Binder substitutions against a TonB C-terminal domain-containing protein

The target is a TonB C-terminal domain-containing protein from Bacteroidota, possibly one domain of a longer chain. Its site spans strands, a helix and loops, mixing hydrophobic and charged side chains.

Target sequence: MKNILIISLFLLLNQGLMAQERKLIESKEEIIQQATLELDKAMEAPEGVLYVFGQEKKITGEYTLQLTIRDKGNVVSVFVADKKDWNIPSQNSLKDKLLDFRFSFKMPKNKDYKFTYVFKF

Starting 90-residue minibinder: SVEEIIREYEEQLEEDEEQLEALIRNFKREVRLELRQIRDAIEEGDPREEVERLIEELRQMIITYFQDLIDLGQDVERQAEEFIEALRRQ

Folding the sequences together gives this model.
């Protein structure tokens, strides 16, 4: 009985702490690592938002993109550094989708962060 | 039918226009950001090598943009040939 109440209180406290504002990540290395992990998750079948988008739009090709991201987790530029088996509608749709993508964390103000990610469809 | 063939081609032309507009819009966004980065690097006194790297990135953005424009033109030409062939079969 007593141990169950303590565990329940611990879980409630942890859920309350987890409901706070988005985490600030200040290290460039950690920013790129976290952004890469979130893109990996977004590309996971069958539920990832970018995976689902690719299926809905019938995107084909492999795209090596340079992403520029900013303080609010927003993507401000998408440059195609390399591509294979691609087509223009797929490239344009992917770029437009990524410009609407939002990362779950914040970064220092007045800085942009560039990194490369390979999207495979 | 001839009417269906014409309507499909007109839809393709509308889609091609949309793709061209997206290429232009994305190119302008990419260049604007790169130019800002070049300006900031110069004003902050960054090493010459860094400024030259940013300028080379700009050059690659421009080259990629014109290559994409050429590829779109080739797609438009192919679509026109397919349309003409479809008309000849009617």
């Amino acid at each position: 009985m007593k141990n169950i109440l303590i565990i329940s209180l611990f879980l409630l406290l942890n859920q309350g702490l987890m409901a706070q504002e988005r985490k600030l990540i200040e290290s460039k290395e950690e920013i790129i690592q976290q952004a890469t992990l979130e893109l990996d998750k977004a590309m996971e079948a069958p539920e990832g938002v970018l995976y689902v988008f690719g299926q809905e739009k019938k995107i084909t090709g492999e795209y090596t993109l340079q992403l520029t991201i900013r303080d609010k987790g927003n993507v401000v530029s998408v440059f195609v550094a390399d591509k294979k088996d691609w087509n223009i509608p797929s490239q344009n749709s992917l770029k437009d989708k990524l410009l609407d993508f939002r990362f779950s964390f914040k970064m220092p103000k007045n800085k942009d962060y560039k990194f490369t990610y390979v999207f495979k469809f | 039918s001839v009417e269906e063939i014409i309507r499909e081609y007109e839809e393709q032309l509308e889609e091609d226009e949309e793709q061209l507009e997206a290429l232009i819009r994305n190119f302008k966004r990419e260049v604007r950001l790169e130019l800002r980065q070049i300006r900031d690097a110069i004003e902050e006194g960054d090493p010459r090598e860094e400024v030259e790297r940013l300028i080379e990135e700009l050059r690659q953005m421009i080259i990629t943009y014109f290559q994409d424009l050429i590829d779109l033109g080739q797609d438009v030409e192919r679509q026109a040939e397919e349309f003409i062939e479809a008309l000849r079969r009617q």

Binder positions 19 to 37 lie in helix 1, and 57 to 72 in helix 2. Each candidate is made from and compared with the baseline, the best design so far. All structures, gains and losses are computational estimates, not measurements.

What follows from E to I at position 30 with T to L at position 64?

Prediction: The candidate is predicted to bind far worse. Baseline E30 pairs with target K95 and touches target V78 and F79, while binder T64 also meets F79. The candidate cannot be placed reliably, so the missing salt bridge is only a possible cause.

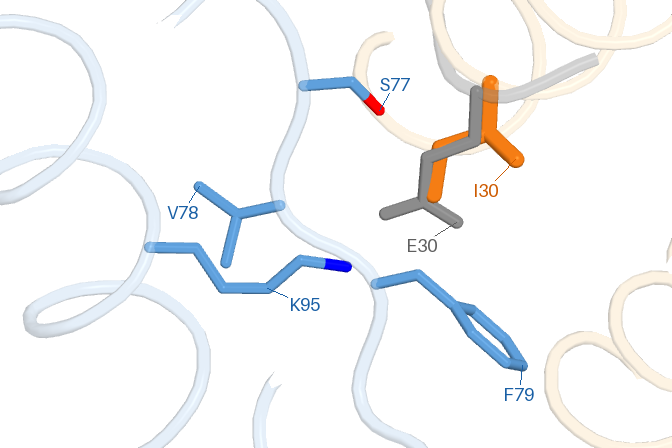
E to I at position 30 is overlaid on the baseline pose near target K95, with the old side chain gray, the new orange and target residues blue. Each close-up shows one of several predicted models, with close polar atoms joined by dashes; a bond that most other predictions lack is treated as absent in the text.

How do A to R at position 22 and R to M at position 29 fare?

Prediction: They come out behind in the prediction. Binder R22 still touches target N92 and adds a salt bridge to target D96, while binder M29 keeps arginine's contact with target L99. These contacts do not explain the decline.

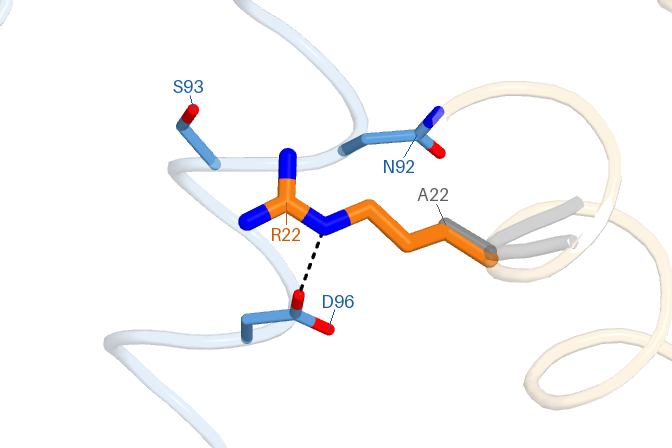
A to R at position 22 is shown near target N92 and D96.

What about A to I at position 22 with L to G at position 33?

Prediction: Binding is far less likely, by the model. Binder I22 stays against target N92, but glycine loses leucine's contact with target T68 and may loosen helix 1. Binder N26 gains a hydrogen bond to target D96, while binder Q19 leaves target I88.

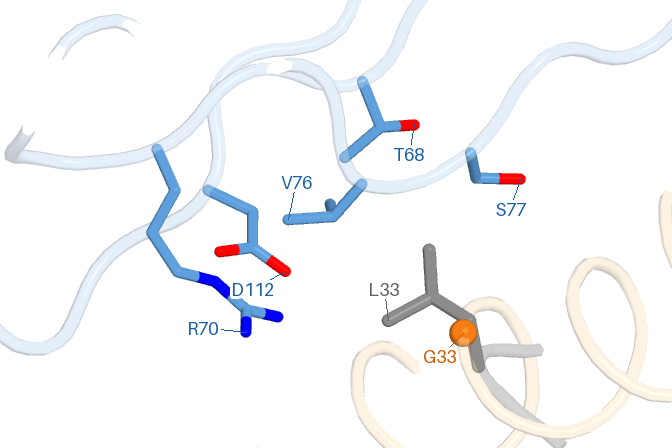
L to G at position 33 is shown near target T68 and V76.

What happens with L to S at position 23 and Q to D at position 37?

Prediction: This pair falls far behind in the prediction. Baseline L23 rests against target I88, and baseline Q37 hydrogen-bonds to target K114. No dependable complex emerges, though serine plausibly gives up useful hydrophobic surface.

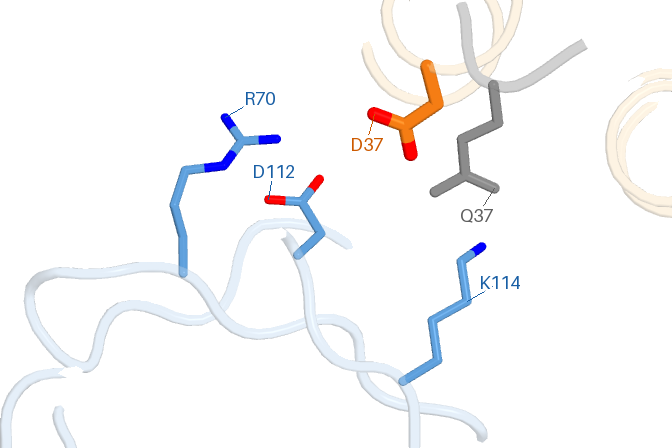
Q to D at position 37 is shown near target D112 and K114.

How do M to I at position 61 and T to V at position 64 compare?

Prediction: The candidate is predicted to bind better and becomes the baseline. Both helix 2 positions touch target F79 before and after. Isoleucine is less flexible than methionine, and valine replaces threonine's hydroxyl with a methyl, so either may suit the aromatic ring better.

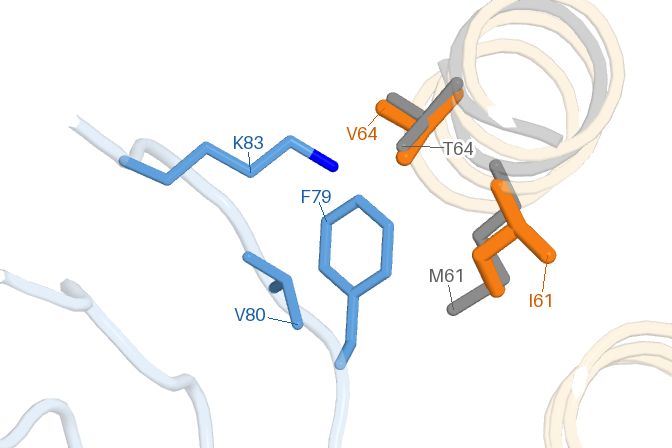
M to I at position 61 and T to V at position 64 are shown near target F79.

What follows from Q to S at position 19 with E to Y at position 30?

Prediction: The design is much less likely to bind, by the model. Baseline Q19 touches target I88 and P89 and hydrogen-bonds to target N92. Serine may be too short for this, and tyrosine lacks the charge that pairs binder E30 with target K95, but the new arrangement is uncertain.

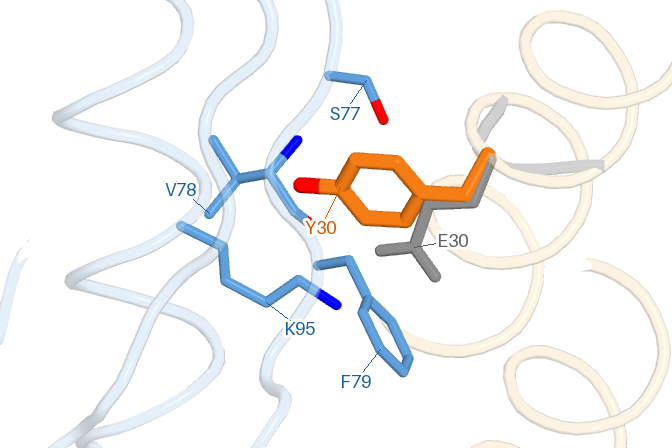
E to Y at position 30 is overlaid on the baseline pose near target F79 and K95.

What does L to V at position 33 do?

Prediction: It comes out ahead in the prediction and is carried forward. Leucine touches target T68, whereas valine meets target V76 and S77. Binder L23, E30 and Q60 gain contacts with target I88, V78 and F79, respectively, suggesting that the shorter side chain lets both helices settle.

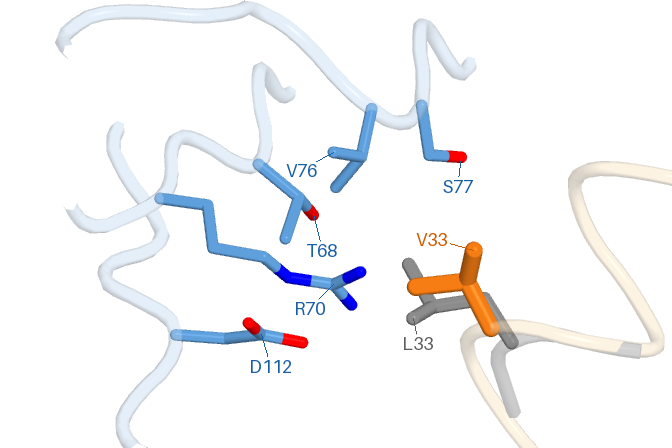
L to V at position 33 is shown near target T68, V76 and S77.

How do A to W at position 22 and R to Y at position 36 fare?

Prediction: The candidate is predicted to bind much worse. Binder W22 still touches target N92. Tyrosine removes a positive charge near target R70 but finds no stable partner. Binder R25 loses its salt bridge to target D96, and binder L23 and Q60 lose packing, perhaps because added bulk shifts the helices.

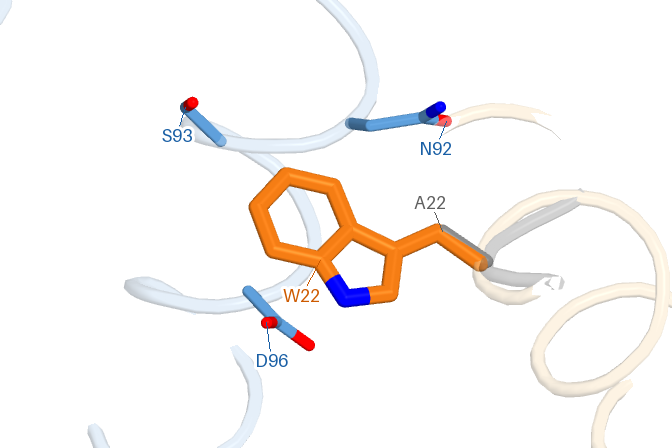
A to W at position 22 is shown near target N92 and D96.

What is the effect of N to K at position 26?

Prediction: Binding becomes far less likely, by the model. Baseline N26 lies against target K95, so a longer, positive side chain may crowd and repel that lysine. No reliable structure is available to confirm this.

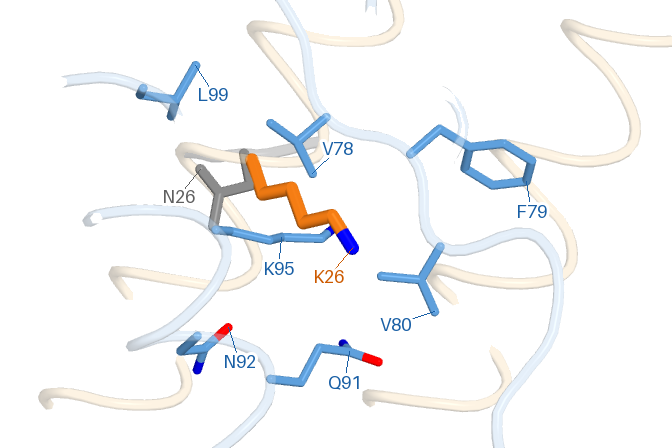
N to K at position 26 is overlaid on the baseline pose near target N92 and K95.

What about L to I at position 23 with V to Y at position 64?

Prediction: They come out far behind in the prediction. Binder I23 only grazes target I88 and N92, where leucine rests on I88. Binder Y64 keeps target F79, adds target V80 and A81, and hydrogen-bonds to the A81 backbone, but binder Q60 loses F79. The additions may not repay the disturbed packing.

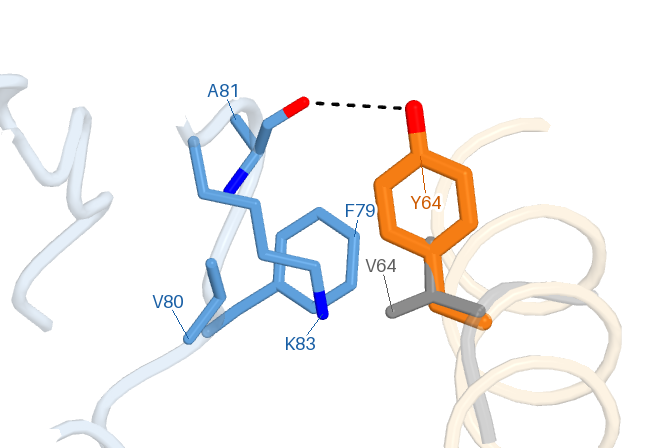
V to Y at position 64 is shown near target F79, V80 and A81.

What happens with Q to V at position 60 and D to E at position 68?

Prediction: This design is predicted to bind far worse. Binder V60 retains target F79, and binder E68 retains aspartate's salt bridge to target K83 and hydrogen bond to target Q91. Binder L23 loses target I88, but the contacts otherwise leave the drop unexplained.

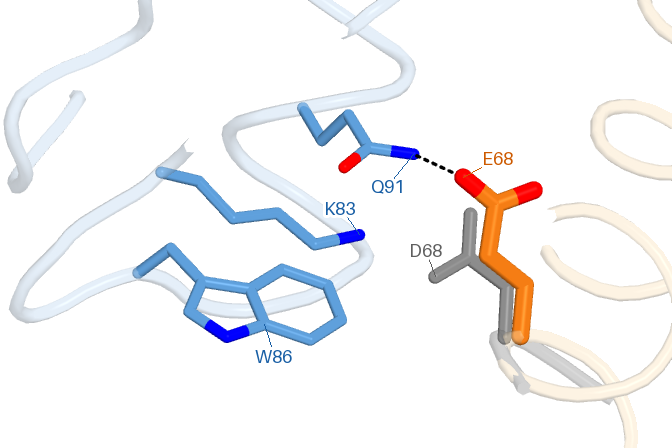
D to E at position 68 is shown near target K83 and Q91.

What does I to N at position 61 do?

Prediction: It makes binding less likely, by the model. Asparagine still touches target F79, but binder E30 and Q60 no longer do. A polar amide probably supports packing around this ring less well than isoleucine, despite a new hydrogen bond from binder Q37 to target D112.

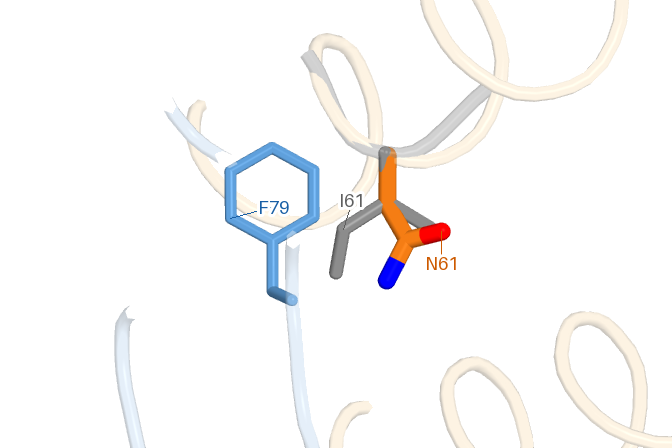
I to N at position 61 is shown near target F79.

How do Q to K at position 37 and D to Q at position 68 compare?

Prediction: The pair lands far behind in the prediction. Lysine puts a positive charge where glutamine hydrogen-bonds to target K114, and binder Q68 lacks the charge that pairs with target K83. Either could hurt, although the binder's placement is unresolved.

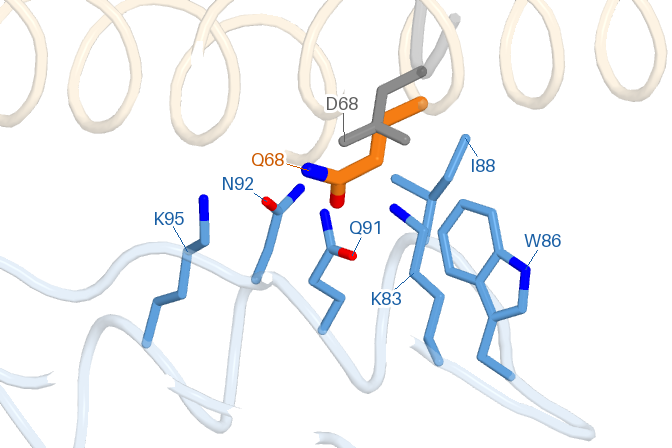
D to Q at position 68 is overlaid on the baseline pose near target K83 and Q91.

What is the effect of D to I at position 68 alone?

Prediction: The candidate is predicted to bind much worse. Isoleucine trades the bonds to target K83 and Q91 for packing against target W86 and I88. Binder R36 and Q37 gain bonds to target D112, while binder L23 and Q60 lose their earlier packing. Aspartate's polar partnerships appear hard to replace.

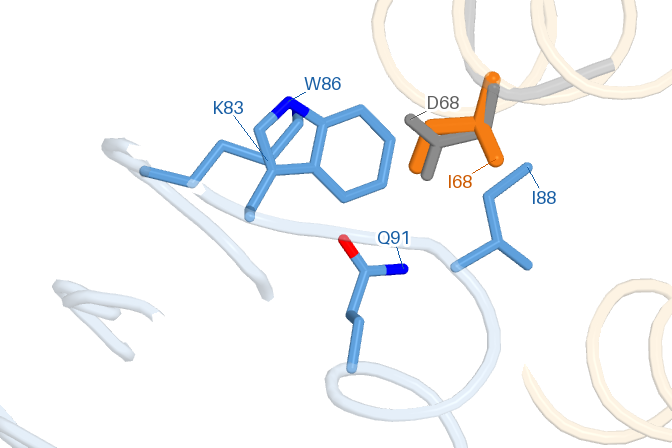
D to I at position 68 is shown near target K83, W86 and I88.

What follows from Q to M at position 37 with D to V at position 71?

Prediction: Binding is more likely, by the model, and both substitutions join the baseline. Methionine exchanges a hydrogen bond to target K114 for packing against target D112 and K114. Valine keeps target W86 and adds target I88, plausibly suiting that hydrophobic patch better than aspartate. Binder R36 gains a salt bridge to target D112, though binder L23 and R25 lose their partners.

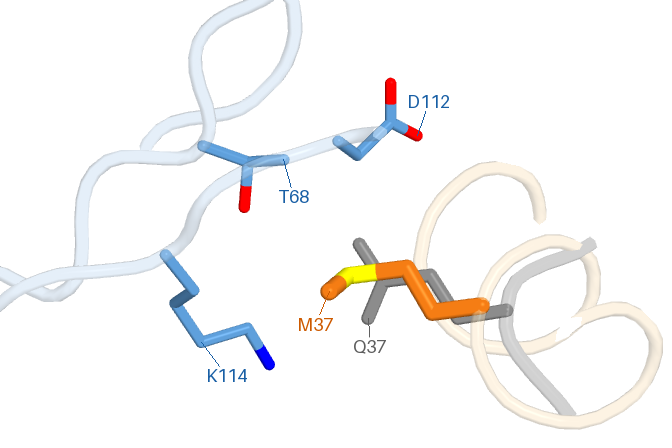
Q to M at position 37 is shown near target D112 and K114.

How do Q to V at position 19 and D to W at position 68 fare?

Prediction: They come out far behind in the prediction. Valine cannot reproduce glutamine's side-chain hydrogen bonding to target N92, and tryptophan cannot form a salt bridge with target K83. Without a trustworthy complex, both explanations remain tentative.

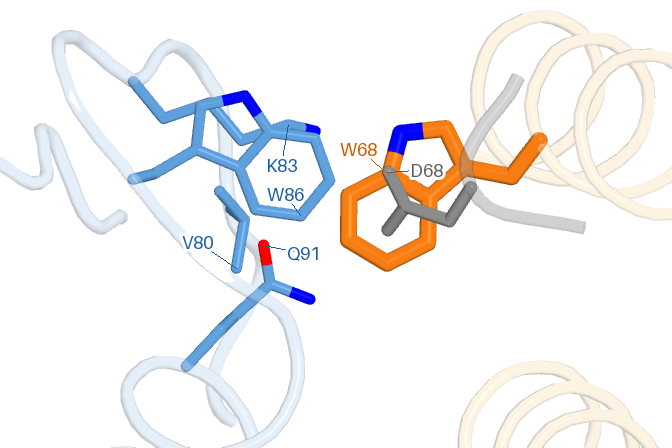
D to W at position 68 is shown near target K83 and W86.

What about V to E at position 33 with Q to M at position 60?

Prediction: The design is predicted to bind far worse. In this baseline, V33 touches target T68, V76 and S77, whereas glutamate holds no lasting contact. The binder sits differently, with position 60 moving from target F79 to I88. A charge may be poorly tolerated against those strands.

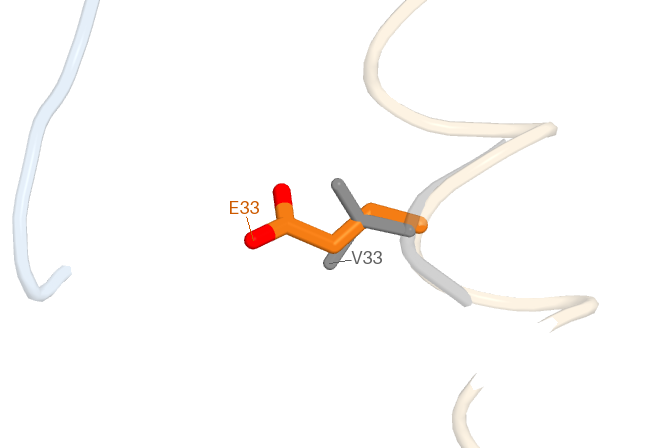
V to E at position 33 is shown with the old binder overlaid on the new pose.

The best design carries L to V at position 33, Q to M at position 37, M to I at position 61, T to V at position 64 and D to V at position 71. It is predicted to bind far better than the start, with a confidently modelled interface.

Final sequence: SVEEIIREYEEQLEEDEEQLEALIRNFKREVRVELRMIRDAIEEGDPREEVERLIEELRQIIIVYFQDLIVLGQDVERQAEEFIEALRRQ

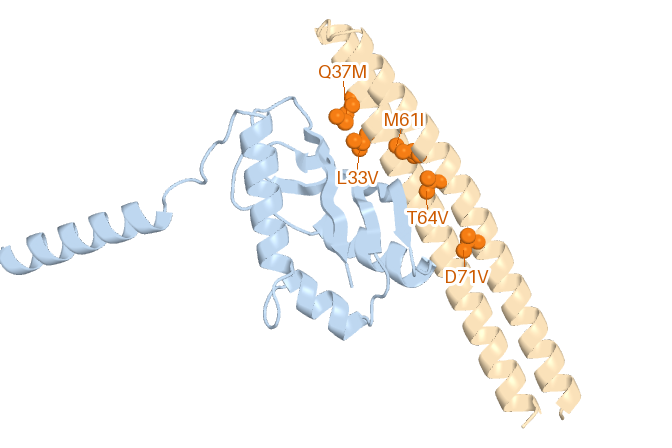
The final complex shows the target in pale blue, the binder in pale orange and substituted side chains as orange spheres.

The predictions favor modestly sized hydrophobic side chains: binder V33 against target T68, V76 and S77, binder I61 and V64 around target F79, binder V71 beside target W86 and I88, and binder M37 along target D112 and K114. Of these, only positions 33 and 61 are tested alone.

They also favor keeping the polar partnerships of binder Q19 with target N92, binder N26 and E30 with target K95, and binder D68 with target K83 and Q91. Single substitutions argue against lysine at binder position 26, asparagine at 61 and isoleucine at 68. Paired substitutions suggest, less firmly, avoiding large aromatics at 22 and 64, glycine or glutamate at 33, and loss of the negative charge at 30.